The binder covers a largely helical patch on a bacterial (2Fe-2S) ferredoxin domain-containing protein, where charged and nonpolar side chains lie side by side. Every structure and binding outcome described here is computed, not measured.

The target sequence is MSGVDPRARLEAIARALSIGRAERHVFVCVPSCAKCAPPGAGERAWKHLKKRLKELGLDSPPPRWRGEPLEKLPETPAGTGRVLRTKVDCLRICEQGPIVVVYPDGTWYRGVDEQVMERIVTEHLVAGRPVEEHVFAVAPL

The starting design, a 67-residue minibinder, is SSEREGRRELERRFRELMASGIEAEEKIWQLLQALDAIKERLPLSKAERRRLERRFIRRVQRIRRAQ

The two are predicted to dock like this:
């Protein structure tokens, strides 16, 4: 990072991830404990989300430029990054998991197994229709 | 082939929806229902399903740009 403004490098990484251009951001609760969801359910839902967003061309590719100088950072691929996704340890709702929230809509989902996650991807993230039977709160940002 | 048949059916439905006066969000929902019906009816490989899904995404983008 010698000779490069650290802020400018982070800004370039953010552009590559389409942080400022994404239409939606999905947070999936994958806690280390098993109290809020069946064992492994959160991880399976998370992996399903990552796979499907990649297959549909909706995610940002992960950065592959760690350690590279600023002038060698890749350009953001056109048409990617419509949906950001983040795995979190806790969303503080520790029952009836896996818990998922979609922003900016503020749609909070309970019981998100792989099948429900698939419906969230196709019906909510693509078609704009929340999977209502799994919604327990709506609090837009 | 089944893939070609699926592509034709999805395109036919897309054209019908674009010619209609219904809201863009409803067009997208109905096109999703058509995609799901095609995938249920036709024996498509995994790769063929993915290609059809990518075509569907491109049609969704066209609907949104037209509104």
């Amino acid at each position: 990072m010698s000779g490069v403004d650290p802020r400018a490098r982070l800004e370039a990484i953010a552009r590559a991830l389409s942080i400022g251009r994404a239409e939606r951001h999905v947070f999936v609760c994958v806690p280390s404990c098993a109290k809020c969801a069946p064992p492994g359910a959160g991880e399976r839902a998370w992996k399903h989300l990552k796979k499907r967003l990649k297959e549909l061309g909706l995610d940002s590719p992960p950065p592959r430029w760690r350690g590279e100088p600023l002038e060698k950072l890749p350009e953001t691929p056109a048409g990617t990054g419509r949906v950001l996704r983040t795995k979190v340890d806790c969303l503080r709702i520790c029952e009836q998991g896996p818990i998922v929230v979609v922003y900016p809509d503020g749609t909070w989902y309970r019981g998100v197994d792989e099948q429900v996650m698939e419906r969230i991807v196709t019906e909510h993230l693509v078609a704009g229709r929340p999977v209502e039977e799994h919604v327990f709160a709506v609090a837009p940002l | 082939s089944s893939e070609r048949e699926g592509r034709r059916e999805l395109e036919r439905r897309f054209r019908e929806l674009m010619a209609s006066g219904i809201e863009a969000e409803e067009k997208i929902w109905q096109l999703l229902q058509a995609l799901d019906a095609i995938k249920e009816r036709l024996p498509l490989s995994k790769a063929e399903r993915r290609r059809l899904e990518r075509r569907f995404i491109r049609r969704v983008q066209r609907i949104r740009r037209a509104q």

At the outset, the binder's third helix makes salt bridges from R50 to target E55 and from E53 to target R52, while K39 on its second helix sits near the like charge of that same arginine. Each trial mutates the parent, meaning the best design so far.

The complex with the K46P variant is predicted to be less tight than with the parent. K46, in helix 3, has no lasting contact with the target, yet the variant cannot be placed reliably. Proline lacks a backbone NH and may disturb the helix just ahead of R50 and E53.

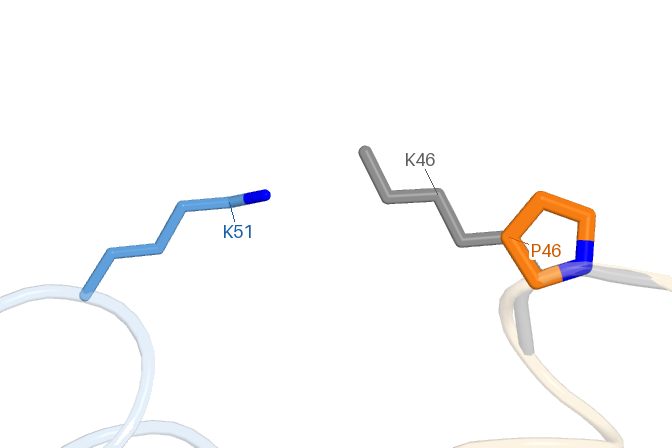
K46P overlaid on the parent's pose near target K51, with the old side chain gray, the new one orange and target residues blue. Dashes in these pictures mark polar contacts in a single prediction; only those that persist from model to model count as bonds in the text.

With L32I+E53K, the binder is expected to bind far worse, and its position becomes uncertain. L32, in helix 2, has no consistent target contact, whereas E53 pairs with target R52. Lysine there would turn attraction into repulsion, a plausible cause, though this trial cannot separate the two mutations.

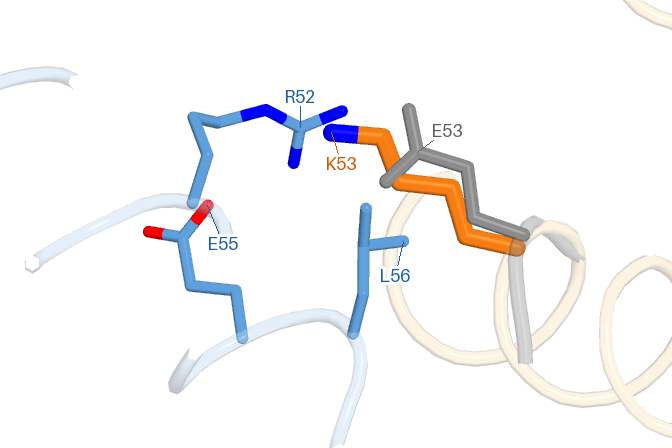
E53K overlaid on the parent's pose, with target R52, E55 and L56.

L32A sends predicted binding sharply down, leaving no well-defined complex. The parent's contacts do not explain this, since L32 holds nothing steadily on the target. Alanine removes most of a hydrophobic side chain, which may be needed to support the helices or to fill space facing the target.

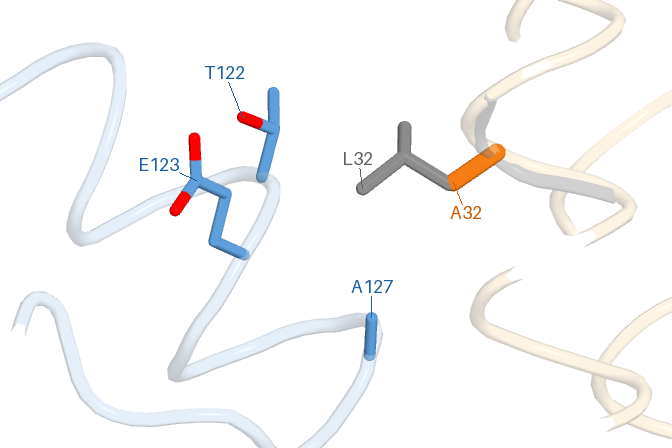
L32A overlaid on the parent's pose, with target T122, E123 and A127.

The E26R variant is modelled as binding much less tightly than the parent. E26, in helix 2, has no persistent partner, and with arginine the docking is unreliable. Target R129 is in the neighborhood, so an unfavorable meeting of positive charges is a reasonable guess.

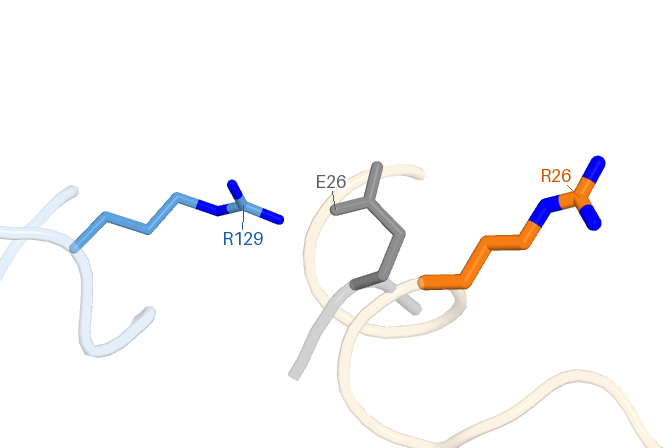
E26R and target R129.

As for E53R, the binder ends up with far worse predicted binding and no dependable pose. This time the charge reversal comes alone: the glutamate that pairs with target R52 becomes another arginine. I take this to mean that the acid helps to position helix 3.

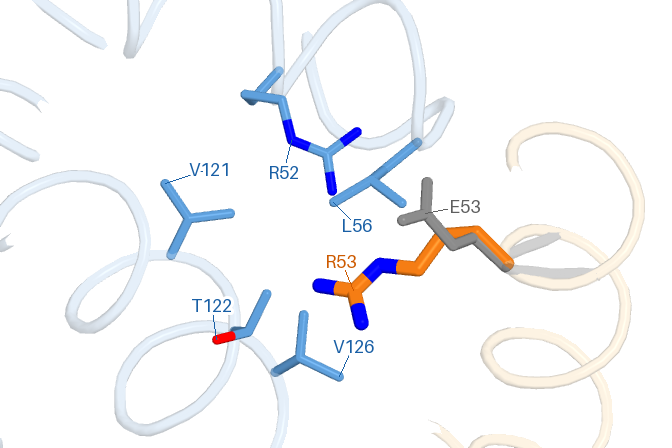
E53R overlaid on the parent's pose, with target R52, L56, T122 and V126.

I38L brings computed binding up. Neither side chain at this helix 2 position keeps contact with the target, but the binder shifts: W29 now packs against target A127, I57 against L56 and V60 against V126. Leucine suits a helix better than β-branched isoleucine and may repack the binder so that these nonpolar groups can reach the surface. I38L is carried forward.

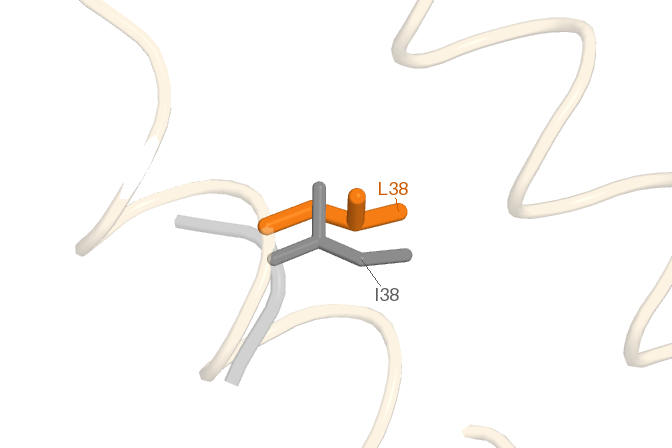
I38L, with no target residue close enough to be drawn.

The F14Y+D36H variant is predicted to form a tighter complex than the parent. Position 14, in helix 1, makes no regular target contact as either residue. Position 36, in helix 2, goes from no steady contact to a histidine that grazes target T122. So light a touch explains little, and neither mutation can be credited alone. Both join I38L in the parent.

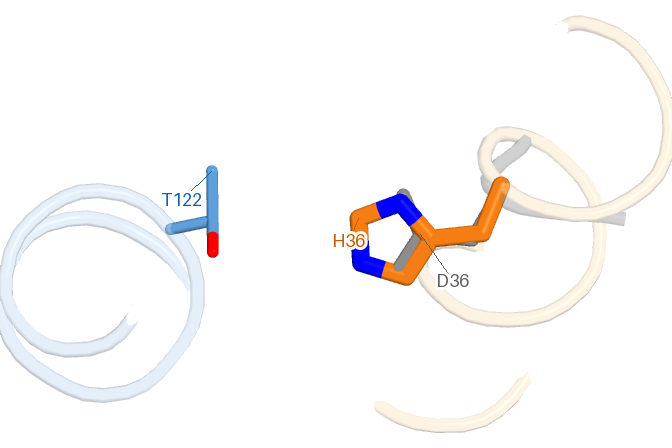
D36H and target T122.

With I57W, the binder is expected to bind far worse. In the parent, I57 on helix 3 nestles against target L58 and V126; with tryptophan, no convincing arrangement emerges. The indole is hydrophobic, but probably too broad and rigid for the space between these aliphatic side chains.

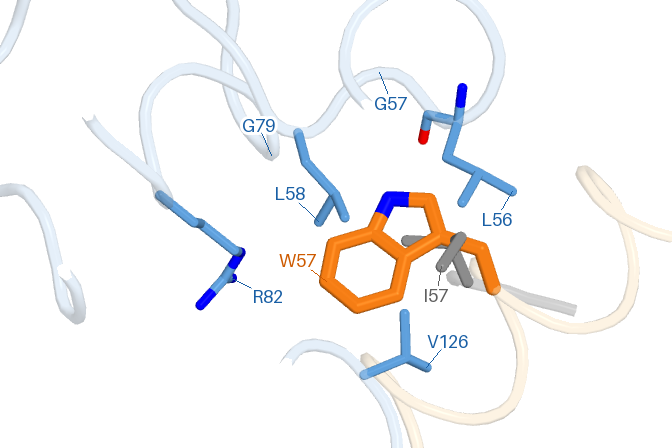
I57W with target L56, L58, R82 and V126.

E53L takes predicted binding steeply down, and the pose is no longer trustworthy. In this parent, E53 both pairs with target R52 and lies against L56. Leucine could offer the nonpolar contact but not the salt bridge, which suggests that merely avoiding a positive charge here is not enough.

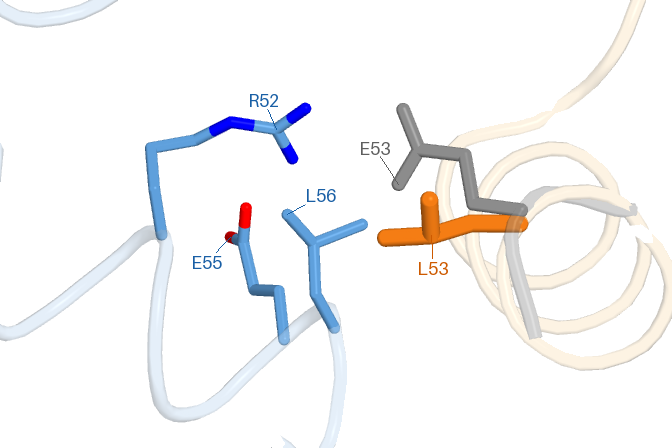
E53L overlaid on the parent's pose, with target R52, E55 and L56.

The I57F variant is computed to bind much less tightly than the parent. Phenylalanine keeps the contact with target V126 but loses L58. Elsewhere, binder E53 comes off target L56, and binder R54 loses its hydrogen bond to the backbone of target K54. As with tryptophan, the ring seems to fit poorly, perhaps levering helix 3 away.

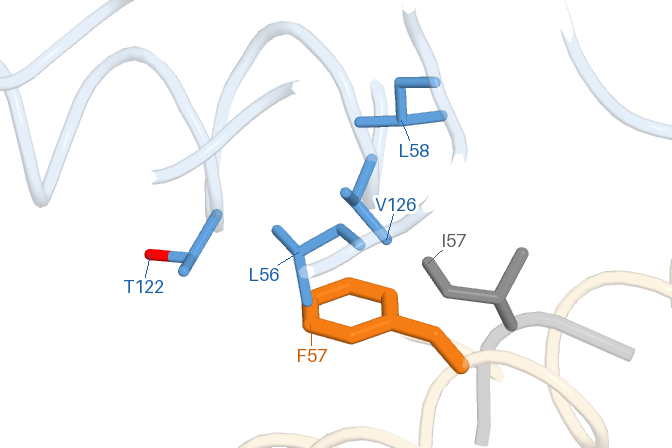
I57F with target L56, L58, T122 and V126.

For L32P+R54W, the prediction is far worse binding, with no settled placement. L32 now rests on target T122 and E123, while R54, in helix 3, hydrogen bonds to the backbone of target K54 and E55 and lies along L56 and G57. Proline probably disrupts helix 2, and tryptophan is unlikely to reproduce arginine's bonds; either could be responsible.

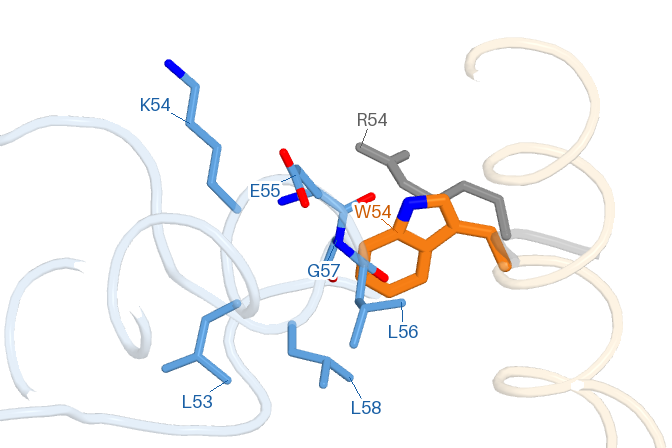
R54W overlaid on the parent's pose, with target K54, E55, L56 and G57.

E53G leaves modelled binding far below the parent's and the docking unresolved. Glycine can supply neither the salt bridge to target R52 nor the packing against L56, and it tends to loosen a helix as well.

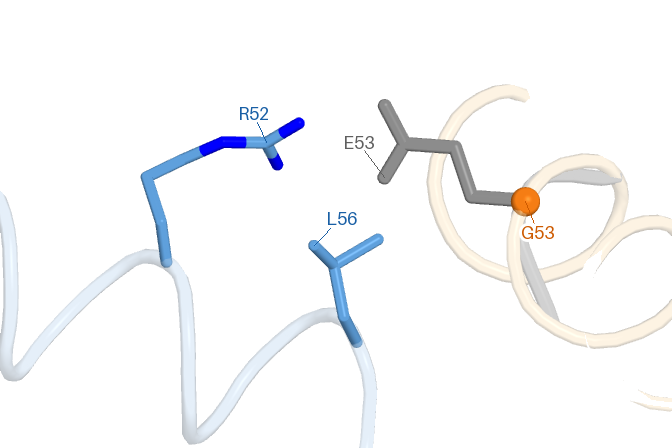
E53G overlaid on the parent's pose, with target R52 and L56.

The complex with E53Q+I57S is predicted to be much weaker, and its geometry is uncertain. Glutamine keeps the shape of E53 without the charge that attracts target R52, while serine is too small and polar to replace I57 against L58 and V126. Both losses are plausible, but their shares are unknown.

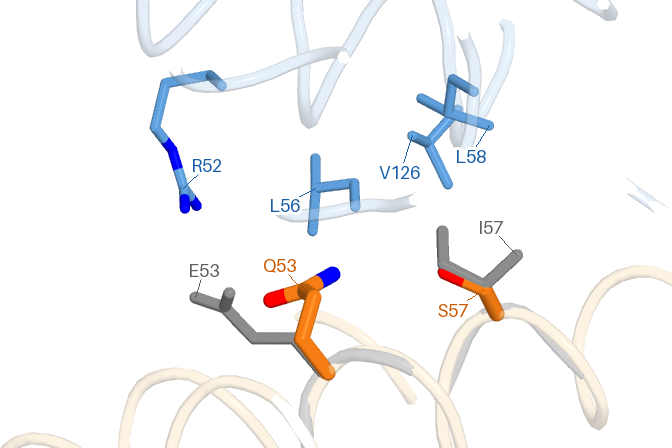
E53Q+I57S overlaid on the parent's pose, with target R52, L56, L58 and V126.

As for E25R, the binder is expected to bind worse. E25, in helix 2, forms a salt bridge with target R129; arginine instead hydrogen bonds to the backbone of G128. The binder still docks, but the new bond apparently does not make up for replacing an acid with a positive charge near R129.

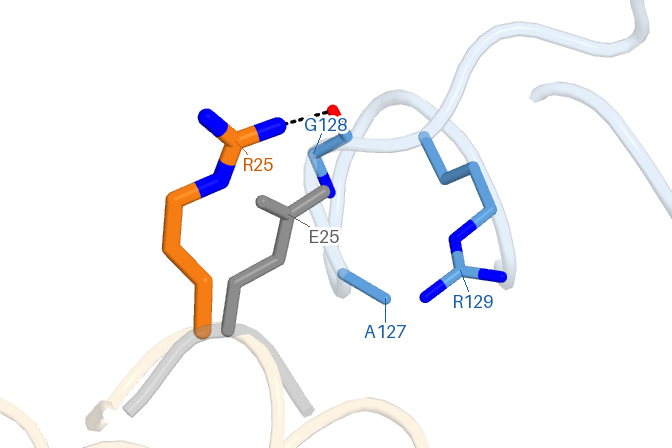
E25R with target A127, G128 and R129.

L32A+R64I drops predicted binding a long way, and no reliable pose remains. Alanine cuts back the side chain lying on target T122 and E123, and isoleucine cannot make the hydrogen bond from R64, in helix 3, to the backbone of target V126. L32A was already very costly alone in the starting design, so this says little about R64I.

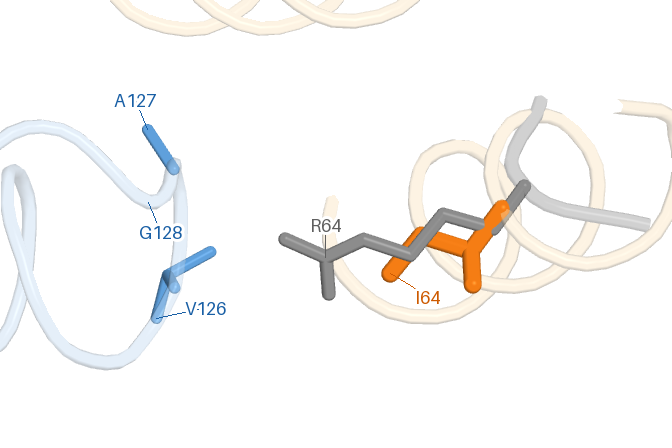
R64I overlaid on the parent's pose, with target V126, A127 and G128.

The E25Q+R54I variant is modelled as binding about as tightly as the parent. Q25 exchanges the salt bridge to target R129 for hydrogen bonds to the backbone of A127 and G128. I54 only brushes target E55, giving up arginine's backbone bonds and packing. Binder W29 and V60 also lose their contacts with A127 and V126, respectively. The contacts do not readily explain the tie, though the new bonds may offset some losses. The parent is kept.

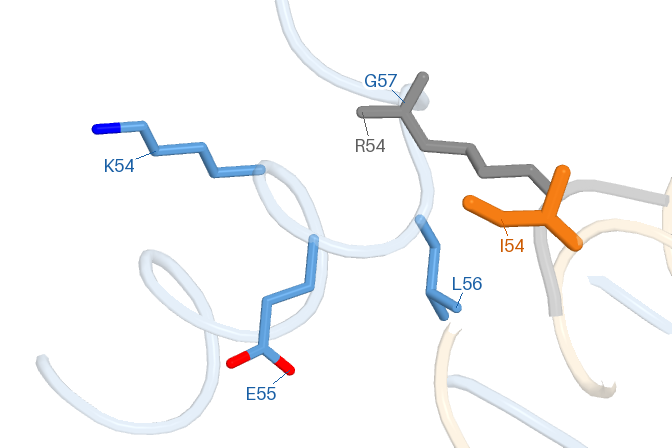
R54I with target K54, E55, L56 and G57.

With I57M, the binder ends up with better predicted binding. Where the parent's isoleucine packs against target L58 and V126, methionine reaches L56 as well. Its unbranched, flexible chain can presumably follow a surface that the aromatic rings could not. The gain comes even though binder R54 loses its backbone bonds to target K54 and E55, and binder Q61 leaves target R82. I57M is kept.

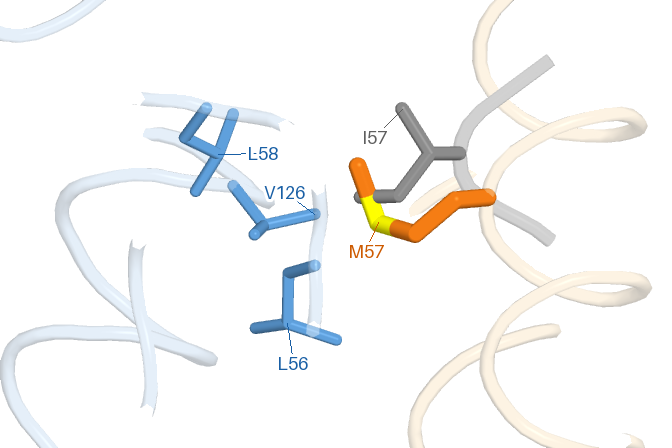
I57M with target L56, L58 and V126.

The best design overall is thus F14Y+D36H+I38L+I57M, with a confidently modelled interface and far better predicted binding than the start.

Its sequence is SSEREGRRELERRYRELMASGIEAEEKIWQLLQALHALKERLPLSKAERRRLERRFMRRVQRIRRAQ

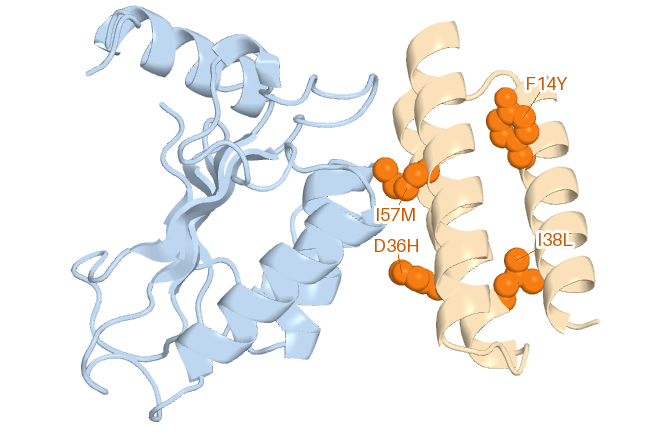
The whole final complex, with the target pale blue, the binder pale orange and the side chains that differ from the start as orange spheres.

For this target, the predictions favor a hydrophobic center flanked by complementary charges. On binder helix 3, position 57 does best with a flexible nonpolar chain: methionine spans target L56, L58 and V126, isoleucine serves less well, and phenylalanine and tryptophan are to be avoided. F56 and V60 add to the cover over V126. On helix 2, I28 meets target A127, W29 lies across E123, A127 and R129, and L32 sits on T122 and E123, where alanine appears too small.

Among the charges, the clearest preference is for glutamate at binder position 53, opposite target R52; every variant replacing it is predicted to be far worse. Binder R50 pairs with target E55, and R64 bonds to the backbone of V126, though neither is tested alone. Near target R129, the models favor keeping an acid, E26 in the final complex, and avoiding arginine at 25 or 26. The bonds made by binder R54 look dispensable.

Behind the interface, the predictions favor leucine at 38, which seems to improve the fit indirectly, and the Y14 and H36 pair, whose separate roles are unresolved. Both variants that introduce proline into a helix fare worse, so it is best left out.